# A nanobody against the PWI domain-containing protein of *Polarella glacialis*

Target, the PWI domain-containing protein: MRNLIKQVPTDKKKAFEFEIDWQCVHDHNIIEKKLRPWVKKKVTEFLGNEEQGMIEFIMRKVTAQSKPEGILAELEGFLDDEAENFTLKMWRMLIFEVLRVKAR

Starting nanobody, numbered sequentially along the chain: QVQLQESGGGSVQAGGSLRLSCVASGSTDHIAIMDWYRQAPGKQRELVAGITRYGNTRYGDFVKGRFTISRDNAKNTVYLQMDSLKPEDTAVYYCAAKVVREDADPQVYWGHGTQVTVSS

Here is the predicted structure of the unmutated complex.
């Protein structure tokens, strides 16, 4: 477990270029089980409430396998400077969860 | 649709104060954030301050405590109190309403802007 985090890029360019195993994401329900709870928490922190419109927008983009650069660009219009850190952390979480499932 | 009308701009000497207002009308129930942005000639538009409908606020780094955003929900109005103004604060100030709905992608609506000029 400890060594898995070392495999997750910290650099934005490298993290966004990481080849996501989307079949694994789907088969293990990673988006709903791991990403959605985290996104709900972060959206609530930013907006002061659990804004379902923003949460569902983000979930639709990830479920559609949107490029992380595209998600970032969309979120910049809403979150301004916070968008980059949000998108990077979300993507790094996605990468980590795929690696964790595959290590089992 | 959301319509935004800014007011309160004008000319002031350095060190002075101004209070901007932005009134939102139309379909205001789904506005999640009201922001102030500014744009000086030859520069990119930048965030000045924002406030969520639940009262969370944020400020651009350049503000350094000089500006305060607030809201009056009964009037669908947000305010920007600008104190200790500097010549570099000279810009057109725009109000933006950021709308989120479950059944549509997020949208941003813009006001027409109000000029703020700060003389040396």
């Amino acid at each position: 477990m400890r060594n898995l985090i070392k495999q997750v890029p910290t650099d934005k360019k490298k993290a966004f270029e990481f080849e996501i195993d989307w079949q694994c994401v789907h088969d293990h329900n990673i988006i709903e089980k791991k990403l959605r709870p985290w996104v709900k928490k972060k959206v609530t922190e930013f907006l002061g409430n659990e804004e379902q419109g923003m949460i569902e927008f983000i979930m639709r983009k990830v479920t559609a396998q949107s490029k992380p650069e595209g998600i970032l660009a969309e979120l910049e219009g809403f979150l301004d400077d916070e968008a980059e850190n949000f998108t990077l952390k979300m993507w790094r979480m996605l990468i980590f969860e795929v690696l964790r499932v595959k290590a089992r | 649709q959301v319509q935004l009308q800014e007011s309160g701009g004008g000319s002031v000497q350095a060190g002075g104060s101004l209070r901007l207002s932005c009134v939102a009308s139309g379909s205001t129930d789904h506005i999640a954030i009201m922001d102030w942005y500014r744009q000086a000639p030859g520069k990119q538009r930048e965030l000045v301050a924002g406030i969520t409908r639940y009262g969370n606020t944020r400020y651009g780094d350049f503000v350094k405590g000089r500006f305060t955003i607030s809201r009056d929900n009964a009037k669908n109005t947000v305010y920007l109190q600008m104190d200790s103004l500097k010549p570099e604060d000279t810009a057109v100030y725009y109000c933006a309403a950021k709308v989120v709905r479950e059944d549509a992608d997020p949208q941003v609506y813009w006001g027409h802007g109000t000029q703020v000029t700060v003389s040396s």

Every structure here, and every verdict on binding, is computed; nothing was measured.

## Arg58→His with Val100→Glu

What do Arg58→His and Val100→Glu do to predicted binding? In the starting nanobody, Arg58 in CDR2 hydrogen-bonds to the backbone of the target's Phe78 and forms a salt bridge with its Asp80. Val100 in CDR3 packs against the target's Gly53, Met54 and Phe78.

They are predicted to weaken binding severely, so the starting design remains the current lead. The model finds no dependable pose, so there are no new contacts to read. A likely reason is that Glu100 would put a charge where a greasy side chain sat, though the histidine may share the blame.

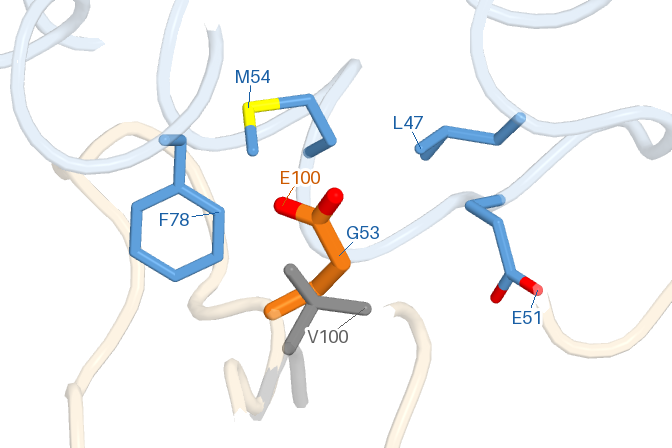
Val100→Glu laid onto the earlier design's pose, with the old side chain gray, the new one orange and the target's Leu47, Glu51, Gly53, Met54 and Phe78 blue. These views use one predicted model apiece and draw its polar contacts as dashes; the discussion ignores those that don't recur across predictions.

## Tyr54→Pro with Ala104→Ser and Asp105→Thr

I hope you don't mind my asking, but do Tyr54→Pro, Ala104→Ser and Asp105→Thr reduce how well the binder is expected to hold the target? Tyr54, in CDR2, packs on the target's Gly48 and Asn49 and hydrogen-bonds to Asn49. In CDR3, Ala104 only grazes the target's Arg60, while Asp105 packs on Phe57 and forms a salt bridge with Arg60.

No, the predicted hold becomes firmer, and all three substitutions enter the current lead. Pro54 keeps the packing without the hydrogen bond, and Thr105 keeps Phe57 but gives up the salt bridge. The backbones of Ser104 and Glu102 now hydrogen-bond to Arg60, and the binder's Ala32 packs on Glu51, while its Leu47 leaves Asp80. Perhaps the new bonds to Arg60 make up for the lost charge pair; the credit cannot be divided.

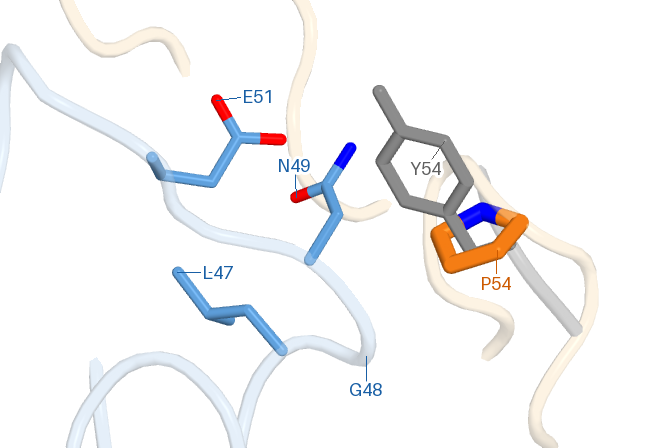
Tyr54→Pro beside the target's Leu47, Gly48, Asn49 and Glu51.

## Glu102→Arg with Gln107→Val

I wonder if you could help me understand the effect of Glu102→Arg and Gln107→Val on how well the binder is predicted to recognise the target. Both sit in CDR3. Glu102 packs on the target's Gln52, and its backbone hydrogen-bonds to Arg60; Gln107 has only a light contact with Phe78.

Predicted recognition looks essentially the same, and the current lead stands without these changes. Arg102 loses the packing on Gln52 but keeps the bond to Arg60, and Val107 touches Phe78 as lightly as before. That bond comes from the backbone, which probably explains why it survives a reversal of side-chain charge.

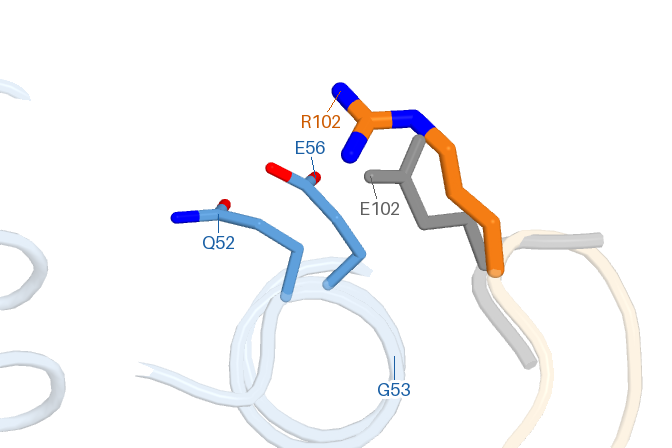
Glu102→Arg beside the target's Gln52, Gly53 and Glu56.

## Pro54→Asn with Val108→Thr

What happens to modelled binding with Pro54→Asn and Val108→Thr? In the current lead, Pro54 packs on the target's Gly48 and Asn49, and Val108, late in CDR3, packs on Phe78.

Binding is predicted to weaken, and neither substitution is kept. Asn54 gains a hydrogen bond to the backbone of Gly48 but no longer packs on Asn49, and Thr108 merely brushes Phe78. Nearby, the binder's Tyr37 stops packing on Asp80, and Lys98 loses its hydrogen bond to the backbone of Phe78. Threonine is more polar than valine, which may suit Phe78 less well, but the pair was tried together.

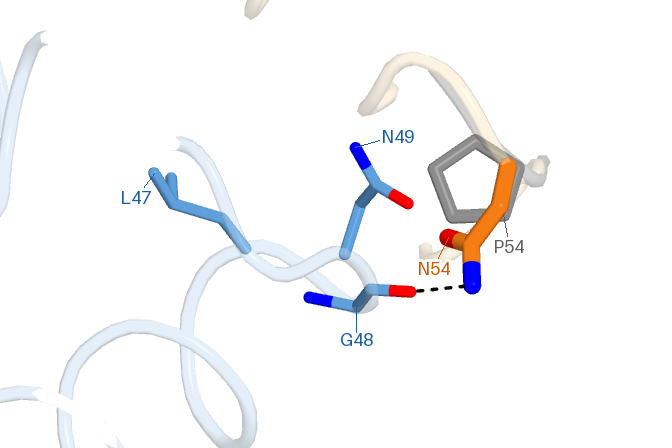
Pro54→Asn beside the target's Leu47, Gly48 and Asn49.

## Thr52→Tyr with Val100→Gly

Might I ask whether Thr52→Tyr and Val100→Gly reduce how well the binder is expected to hold on? Thr52, in CDR2, packs on the target's Leu47 and hydrogen-bonds to its backbone. Val100 packs on Glu51, Gly53, Met54 and Phe78.

Yes, the predicted hold is greatly reduced, and the current lead is unchanged. No trustworthy pose emerges, so the new contacts are unknown. Size is the plausible culprit: tyrosine is far bulkier than threonine, and glycine has no side chain to replace valine's packing. Which matters more is unresolved.

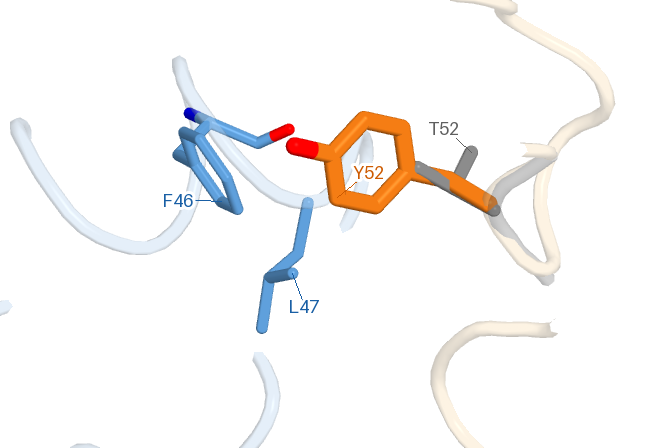
Thr52→Tyr laid onto the earlier design's pose, beside the target's Phe46 and Leu47.

## Pro54→Arg with Gln107→Glu

Can you help me see how Pro54→Arg and Gln107→Glu affect predicted recognition of the target? Pro54 still packs on the target's Gly48 and Asn49, and Gln107 still makes only slight contact with Phe78.

Recognition is predicted to suffer badly, so both are dropped. Arg54 packs on Asn49 alone, and Glu107 touches Phe78 no more than glutamine did. A negative charge beside Phe78 may be unwelcome, but the small changes in contact do not account for so large a fall.

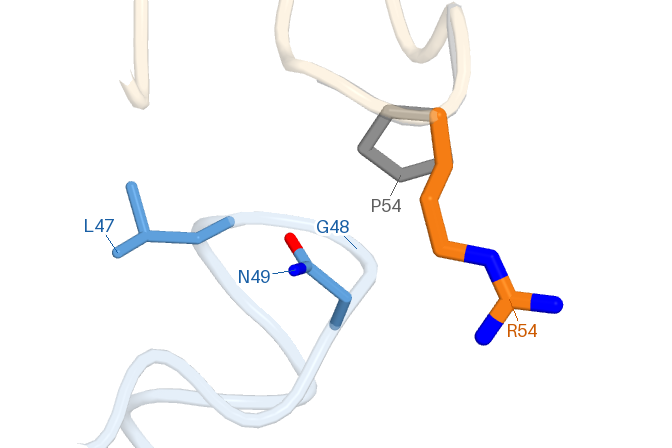
Pro54→Arg beside the target's Leu47, Gly48 and Asn49.

## Ile33→Phe with Thr52→Ile

What do Ile33→Phe and Thr52→Ile do to computed binding? Ile33, in CDR1, packs on the target's Leu47 and Phe78. Thr52 packs on Leu47 too, and hydrogen-bonds to its backbone.

They are predicted to weaken it drastically, and the current lead keeps Ile33 and Thr52. Again the model settles on no reliable pose, so no replacement contacts can be described. One possible reason is that phenylalanine is too large for the place isoleucine fills, but this variant cannot separate that from the change at 52.

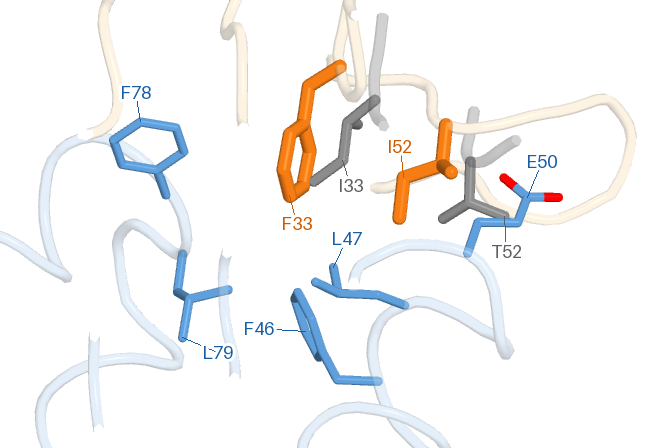
Ile33→Phe and Thr52→Ile beside the target's Phe46, Leu47, Glu50, Phe78 and Leu79.

## Ala32→Lys with Ile33→Val and Pro106→Leu

If I may ask, do Ala32→Lys, Ile33→Val and Pro106→Leu loosen the binder's expected hold? Ala32, in CDR1, packs on the target's Glu51; its neighbour Ile33 packs on Leu47 and Phe78. Pro106, in CDR3, packs on Phe57 and Phe78.

Yes, the hold is predicted to be weaker, and none of the three is carried forward. Lys32 adds a salt bridge with Glu51, but the binder's Arg53 loses its own to the same residue. Val33 only skims Phe46 and Leu47, while Leu106 keeps both its partners. Ser104 gains packing on Gly53, and Glu102 loses both Gln52 and its backbone bond to Arg60. Valine's smaller size may explain the thinner contact at 33, though not necessarily the whole result.

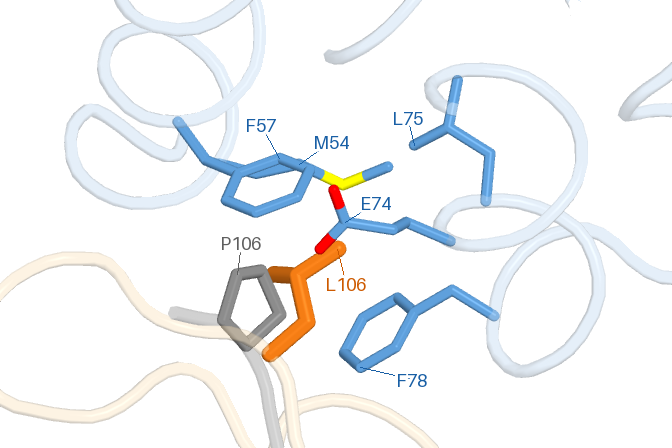
Pro106→Leu beside the target's Met54, Phe57, Glu74, Leu75 and Phe78.

## Asn56→Lys with Thr105→Ile

How should we understand the effect of Asn56→Lys and Thr105→Ile on predicted recognition? Asn56, in CDR2, lightly meets the target's Gly48. Thr105 packs on Phe57.

Recognition is predicted to be about the same, so the current lead stays as it is. Lys56 hydrogen-bonds to the backbone of Glu45 and packs on Phe46, but Ile105 has only slight contact with Phe57 and Glu74. Perhaps the gain at one position offsets the loss at the other.

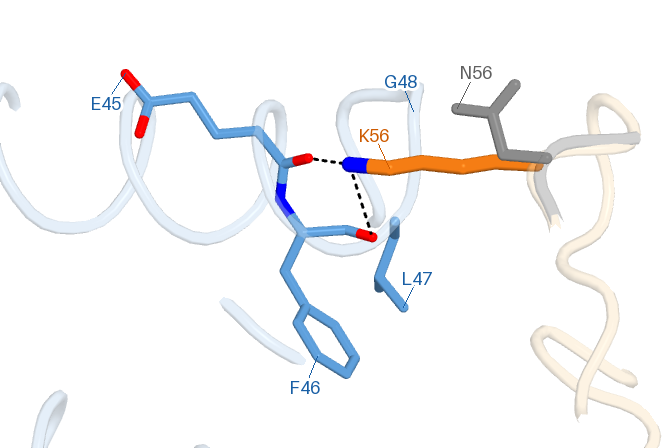
Asn56→Lys beside the target's Glu45, Phe46, Leu47 and Gly48.

## Arg53→Lys with Arg58→Leu

What do Arg53→Lys and Arg58→Leu do to modelled binding? Both arginines lie in CDR2. Arg53 forms a salt bridge with the target's Glu51, and Arg58 forms one with Asp80.

They are predicted to weaken it, and both arginines stay in the current lead. Lys53 preserves its salt bridge, whereas Leu58 has no lasting contact with the target. Ser104 also loses its backbone bond to Arg60. Leucine carries no charge to pair with Asp80, so position 58 is the likelier source of trouble, though the variant does not prove it.

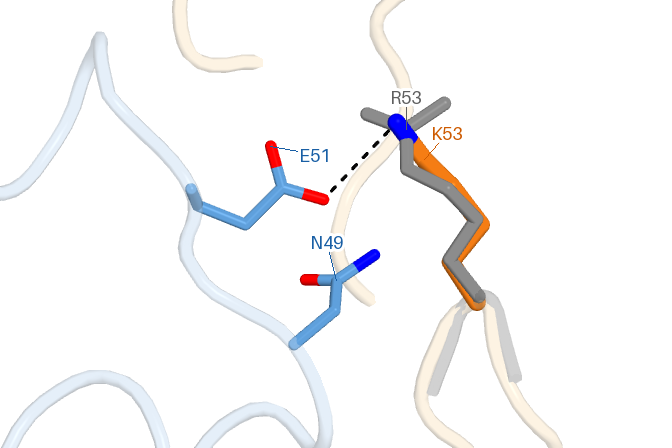
Arg53→Lys beside the target's Asn49 and Glu51.

## Val99→Ala with Thr105→Gln and Pro106→Arg

Forgive the question, but do Val99→Ala, Thr105→Gln and Pro106→Arg reduce how firmly the binder is expected to hold? All three are in CDR3. Val99 hardly meets the target's Phe78, Thr105 packs on Phe57, and Pro106 packs on both Phe57 and Phe78.

Yes, the predicted hold is reduced severely, and the current lead is untouched. With no dependable pose, the new contacts stay hidden. Arg106 would place a long, charged side chain where proline meets two aromatic residues, a plausible but unisolated cause.

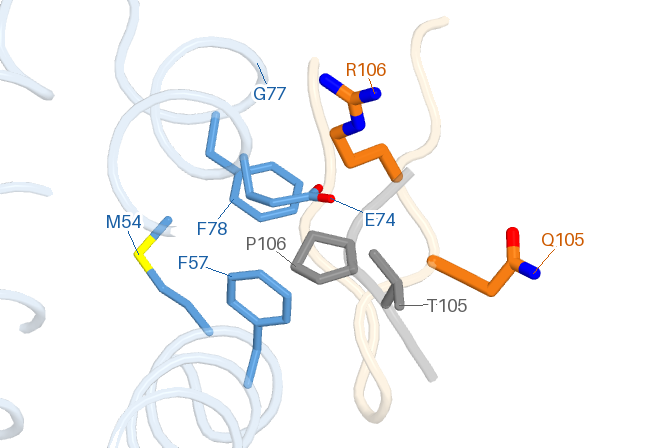
Thr105→Gln and Pro106→Arg beside the target's Met54, Phe57, Glu74, Gly77 and Phe78.

## Ala32→Asn with Ile33→Val

Would you help me work out what Ala32→Asn and Ile33→Val do to predicted recognition? Ala32 packs on the target's Glu51, and Ile33 packs on Leu47 and Phe78.

Recognition is predicted to suffer greatly, so neither change is retained. Asn32 hydrogen-bonds to Glu51, but Val33 only lightly touches Leu47, and Val100 no longer packs on Glu51. The smaller valine probably fills this greasy spot less well, yet the contacts alone do not explain so steep a decline.

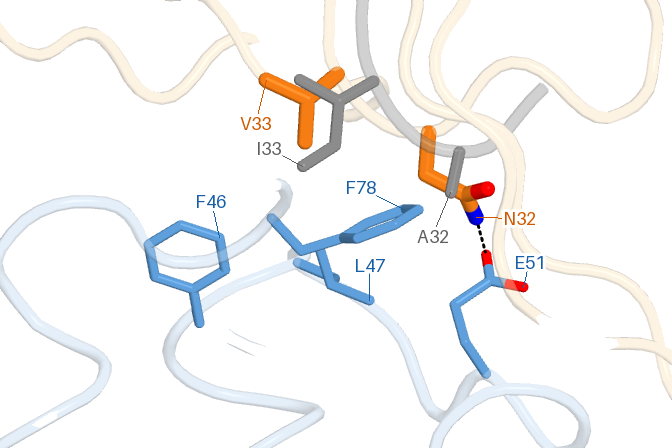
Ala32→Asn and Ile33→Val beside the target's Phe46, Leu47, Glu51 and Phe78.

## Ala32→Pro with Ile33→Leu

What, then, do Ala32→Pro and Ile33→Leu do to predicted binding? The starting contacts are the same: Ala32 on the target's Glu51, and Ile33 on Leu47 and Phe78.

They are predicted to strengthen it, and both join the current lead. Pro32 still packs on Glu51, and Leu33 on Leu47, though not on Phe78. The binder's His30 gains a hydrogen bond to Glu51. Against that, Thr52 loses its bond to the backbone of Leu47, Arg53 its salt bridge with Glu51, and Val100 its packing there. Leucine matches isoleucine in size and greasiness, which may keep position 33 satisfied, but the contacts do not clearly explain the gain.

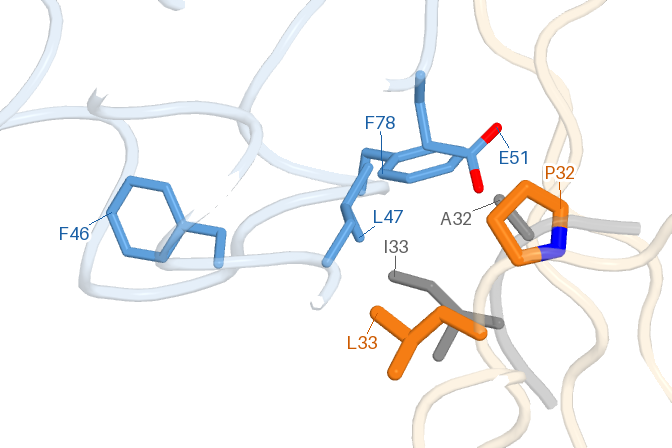
Ala32→Pro and Ile33→Leu beside the target's Phe46, Leu47, Glu51 and Phe78.

## Asp35→Ser with Gln107→Val

I hope it isn't impertinent to ask, but do Asp35→Ser and Gln107→Val lessen the binder's expected hold? Asp35, in CDR1, sits near the target's Asp80, negative facing negative. Gln107 has its familiar slight contact with Phe78.

No, the hold is predicted to be firmer, and both substitutions enter the current lead. Ser35 makes no steady contact, and Val107 still only grazes Phe78. Arg58 moves its salt bridge from Asp80 to Asp81, the backbone of Asp103 bonds to Arg60, and Ser104 packs on Gly53, while Thr105 leaves Phe57. Relief from like-charge repulsion is the likely reason, though the two changes came together.

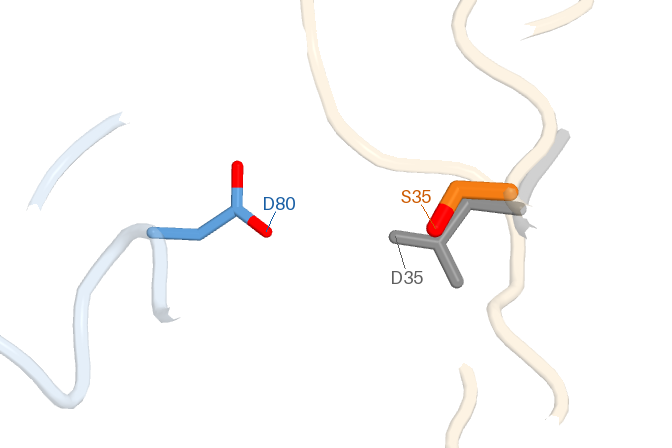
Asp35→Ser beside the target's Asp80.

## Pro32→Lys with Thr105→Pro and Val107→Trp

I wonder what we should make of Pro32→Lys, Thr105→Pro and Val107→Trp for predicted recognition. Pro32 packs on the target's Glu51, Thr105 slightly touches Arg60, and Val107 does the same with Phe78.

Recognition is predicted to suffer severely, and the current lead keeps its own residues. Lys32 forms a salt bridge with Glu51, Pro105 lightly meets Phe57, and Trp107 still only brushes Phe78. Pro106 gains Met54 and Val108 gains Phe78, but His30 loses its bond to Glu51, Asp103 its backbone bond to Arg60, and Ser104 its packing on Gly53. Tryptophan's bulk, which buys no firm contact, may be disruptive.

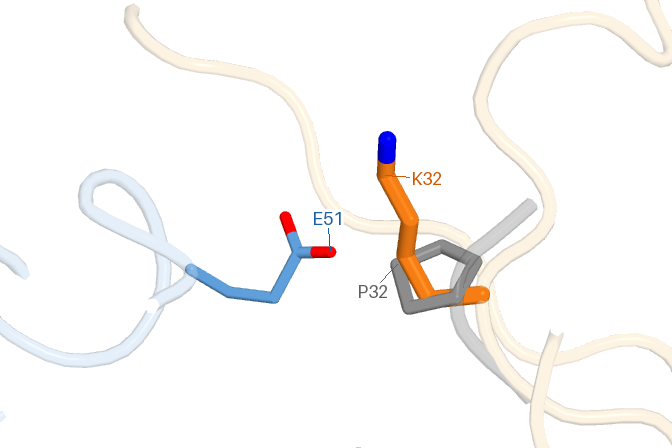
Pro32→Lys beside the target's Glu51.

## Leu33→Phe with Ser104→Asp and Val107→Leu

What do Leu33→Phe, Ser104→Asp and Val107→Leu do to computed binding? Leu33 packs on the target's Leu47. Ser104 packs on Gly53 and Phe57, and its backbone bonds to Arg60. Val107 lightly touches Phe78.

They are predicted to weaken it severely, and none is adopted. Phe33 packs on Phe46 and Leu47, and Leu107 is no closer to Phe78 than valine was. Asp104 packs on Gly53 and Glu56 but loses the bond to Arg60. Arg58 now pairs with Glu82, and Val108 leaves Gly77. Asp104 beside Glu56 sets two negative charges together, a probable but unisolated cause.

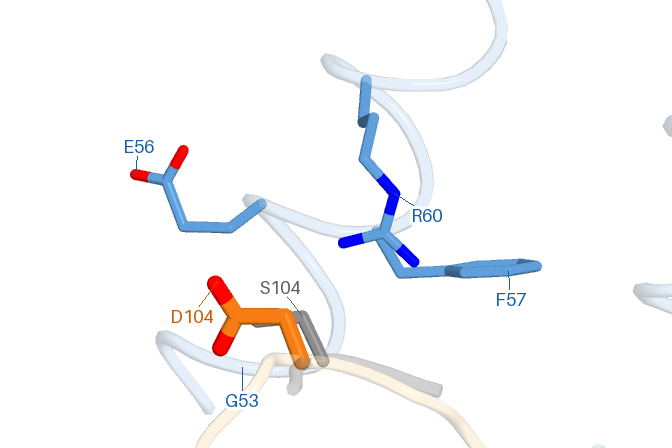
Ser104→Asp beside the target's Gly53, Glu56, Phe57 and Arg60.

## The resulting design

The best design overall is the lead that carries Ala32→Pro, Ile33→Leu, Asp35→Ser, Tyr54→Pro, Ala104→Ser, Asp105→Thr and Gln107→Val. It is predicted to bind far better than the starting nanobody.

Final nanobody: QVQLQESGGGSVQAGGSLRLSCVASGSTDHIPLMSWYRQAPGKQRELVAGITRPGNTRYGDFVKGRFTISRDNAKNTVYLQMDSLKPEDTAVYYCAAKVVREDSTPVVYWGHGTQVTVSS

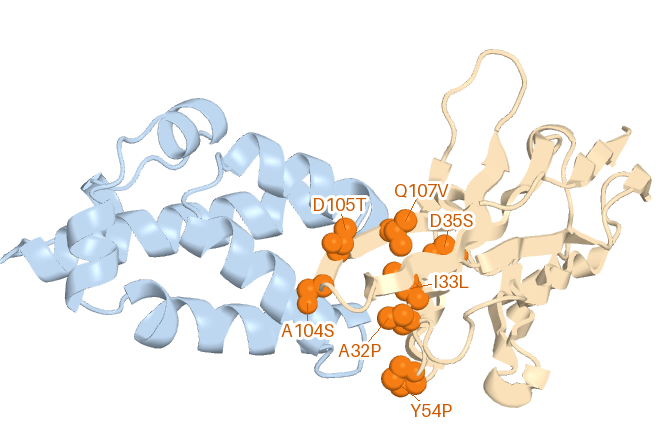
The whole final complex, with the target pale blue, the binder pale orange and the side chains that differ from the start shown as orange spheres.

## What this target wants from a binder

So what do the predictions favor? They favor a greasy core: leucine or isoleucine at binder position 33, valine at 100 and proline at 106, facing the target's Leu47, Met54, Phe57 and Phe78. Valine or phenylalanine at 33, and glutamate or glycine at 100, appear only in weaker variants, always with other changes.

Around that core, charge should be complementary. Arg58 suits the target's acidic Asp80 and Asp81, and Lys98, never varied here, also pairs with Asp80. An aspartate at 35 or 104 is best avoided near the target's acidic residues. Yet a new salt bridge is no guarantee: Lys32 pairs with Glu51 in two variants, and both fall behind.

Compact residues look favorable at the edges: proline at 32 and 54, threonine at 52 and serine at 104, whose backbone can reach Arg60. Positions 56 and 102 seem more forgiving, and 107 accepts valine but offers little contact. Because the substitutions always came in groups, these are leanings to test one at a time, not settled rules.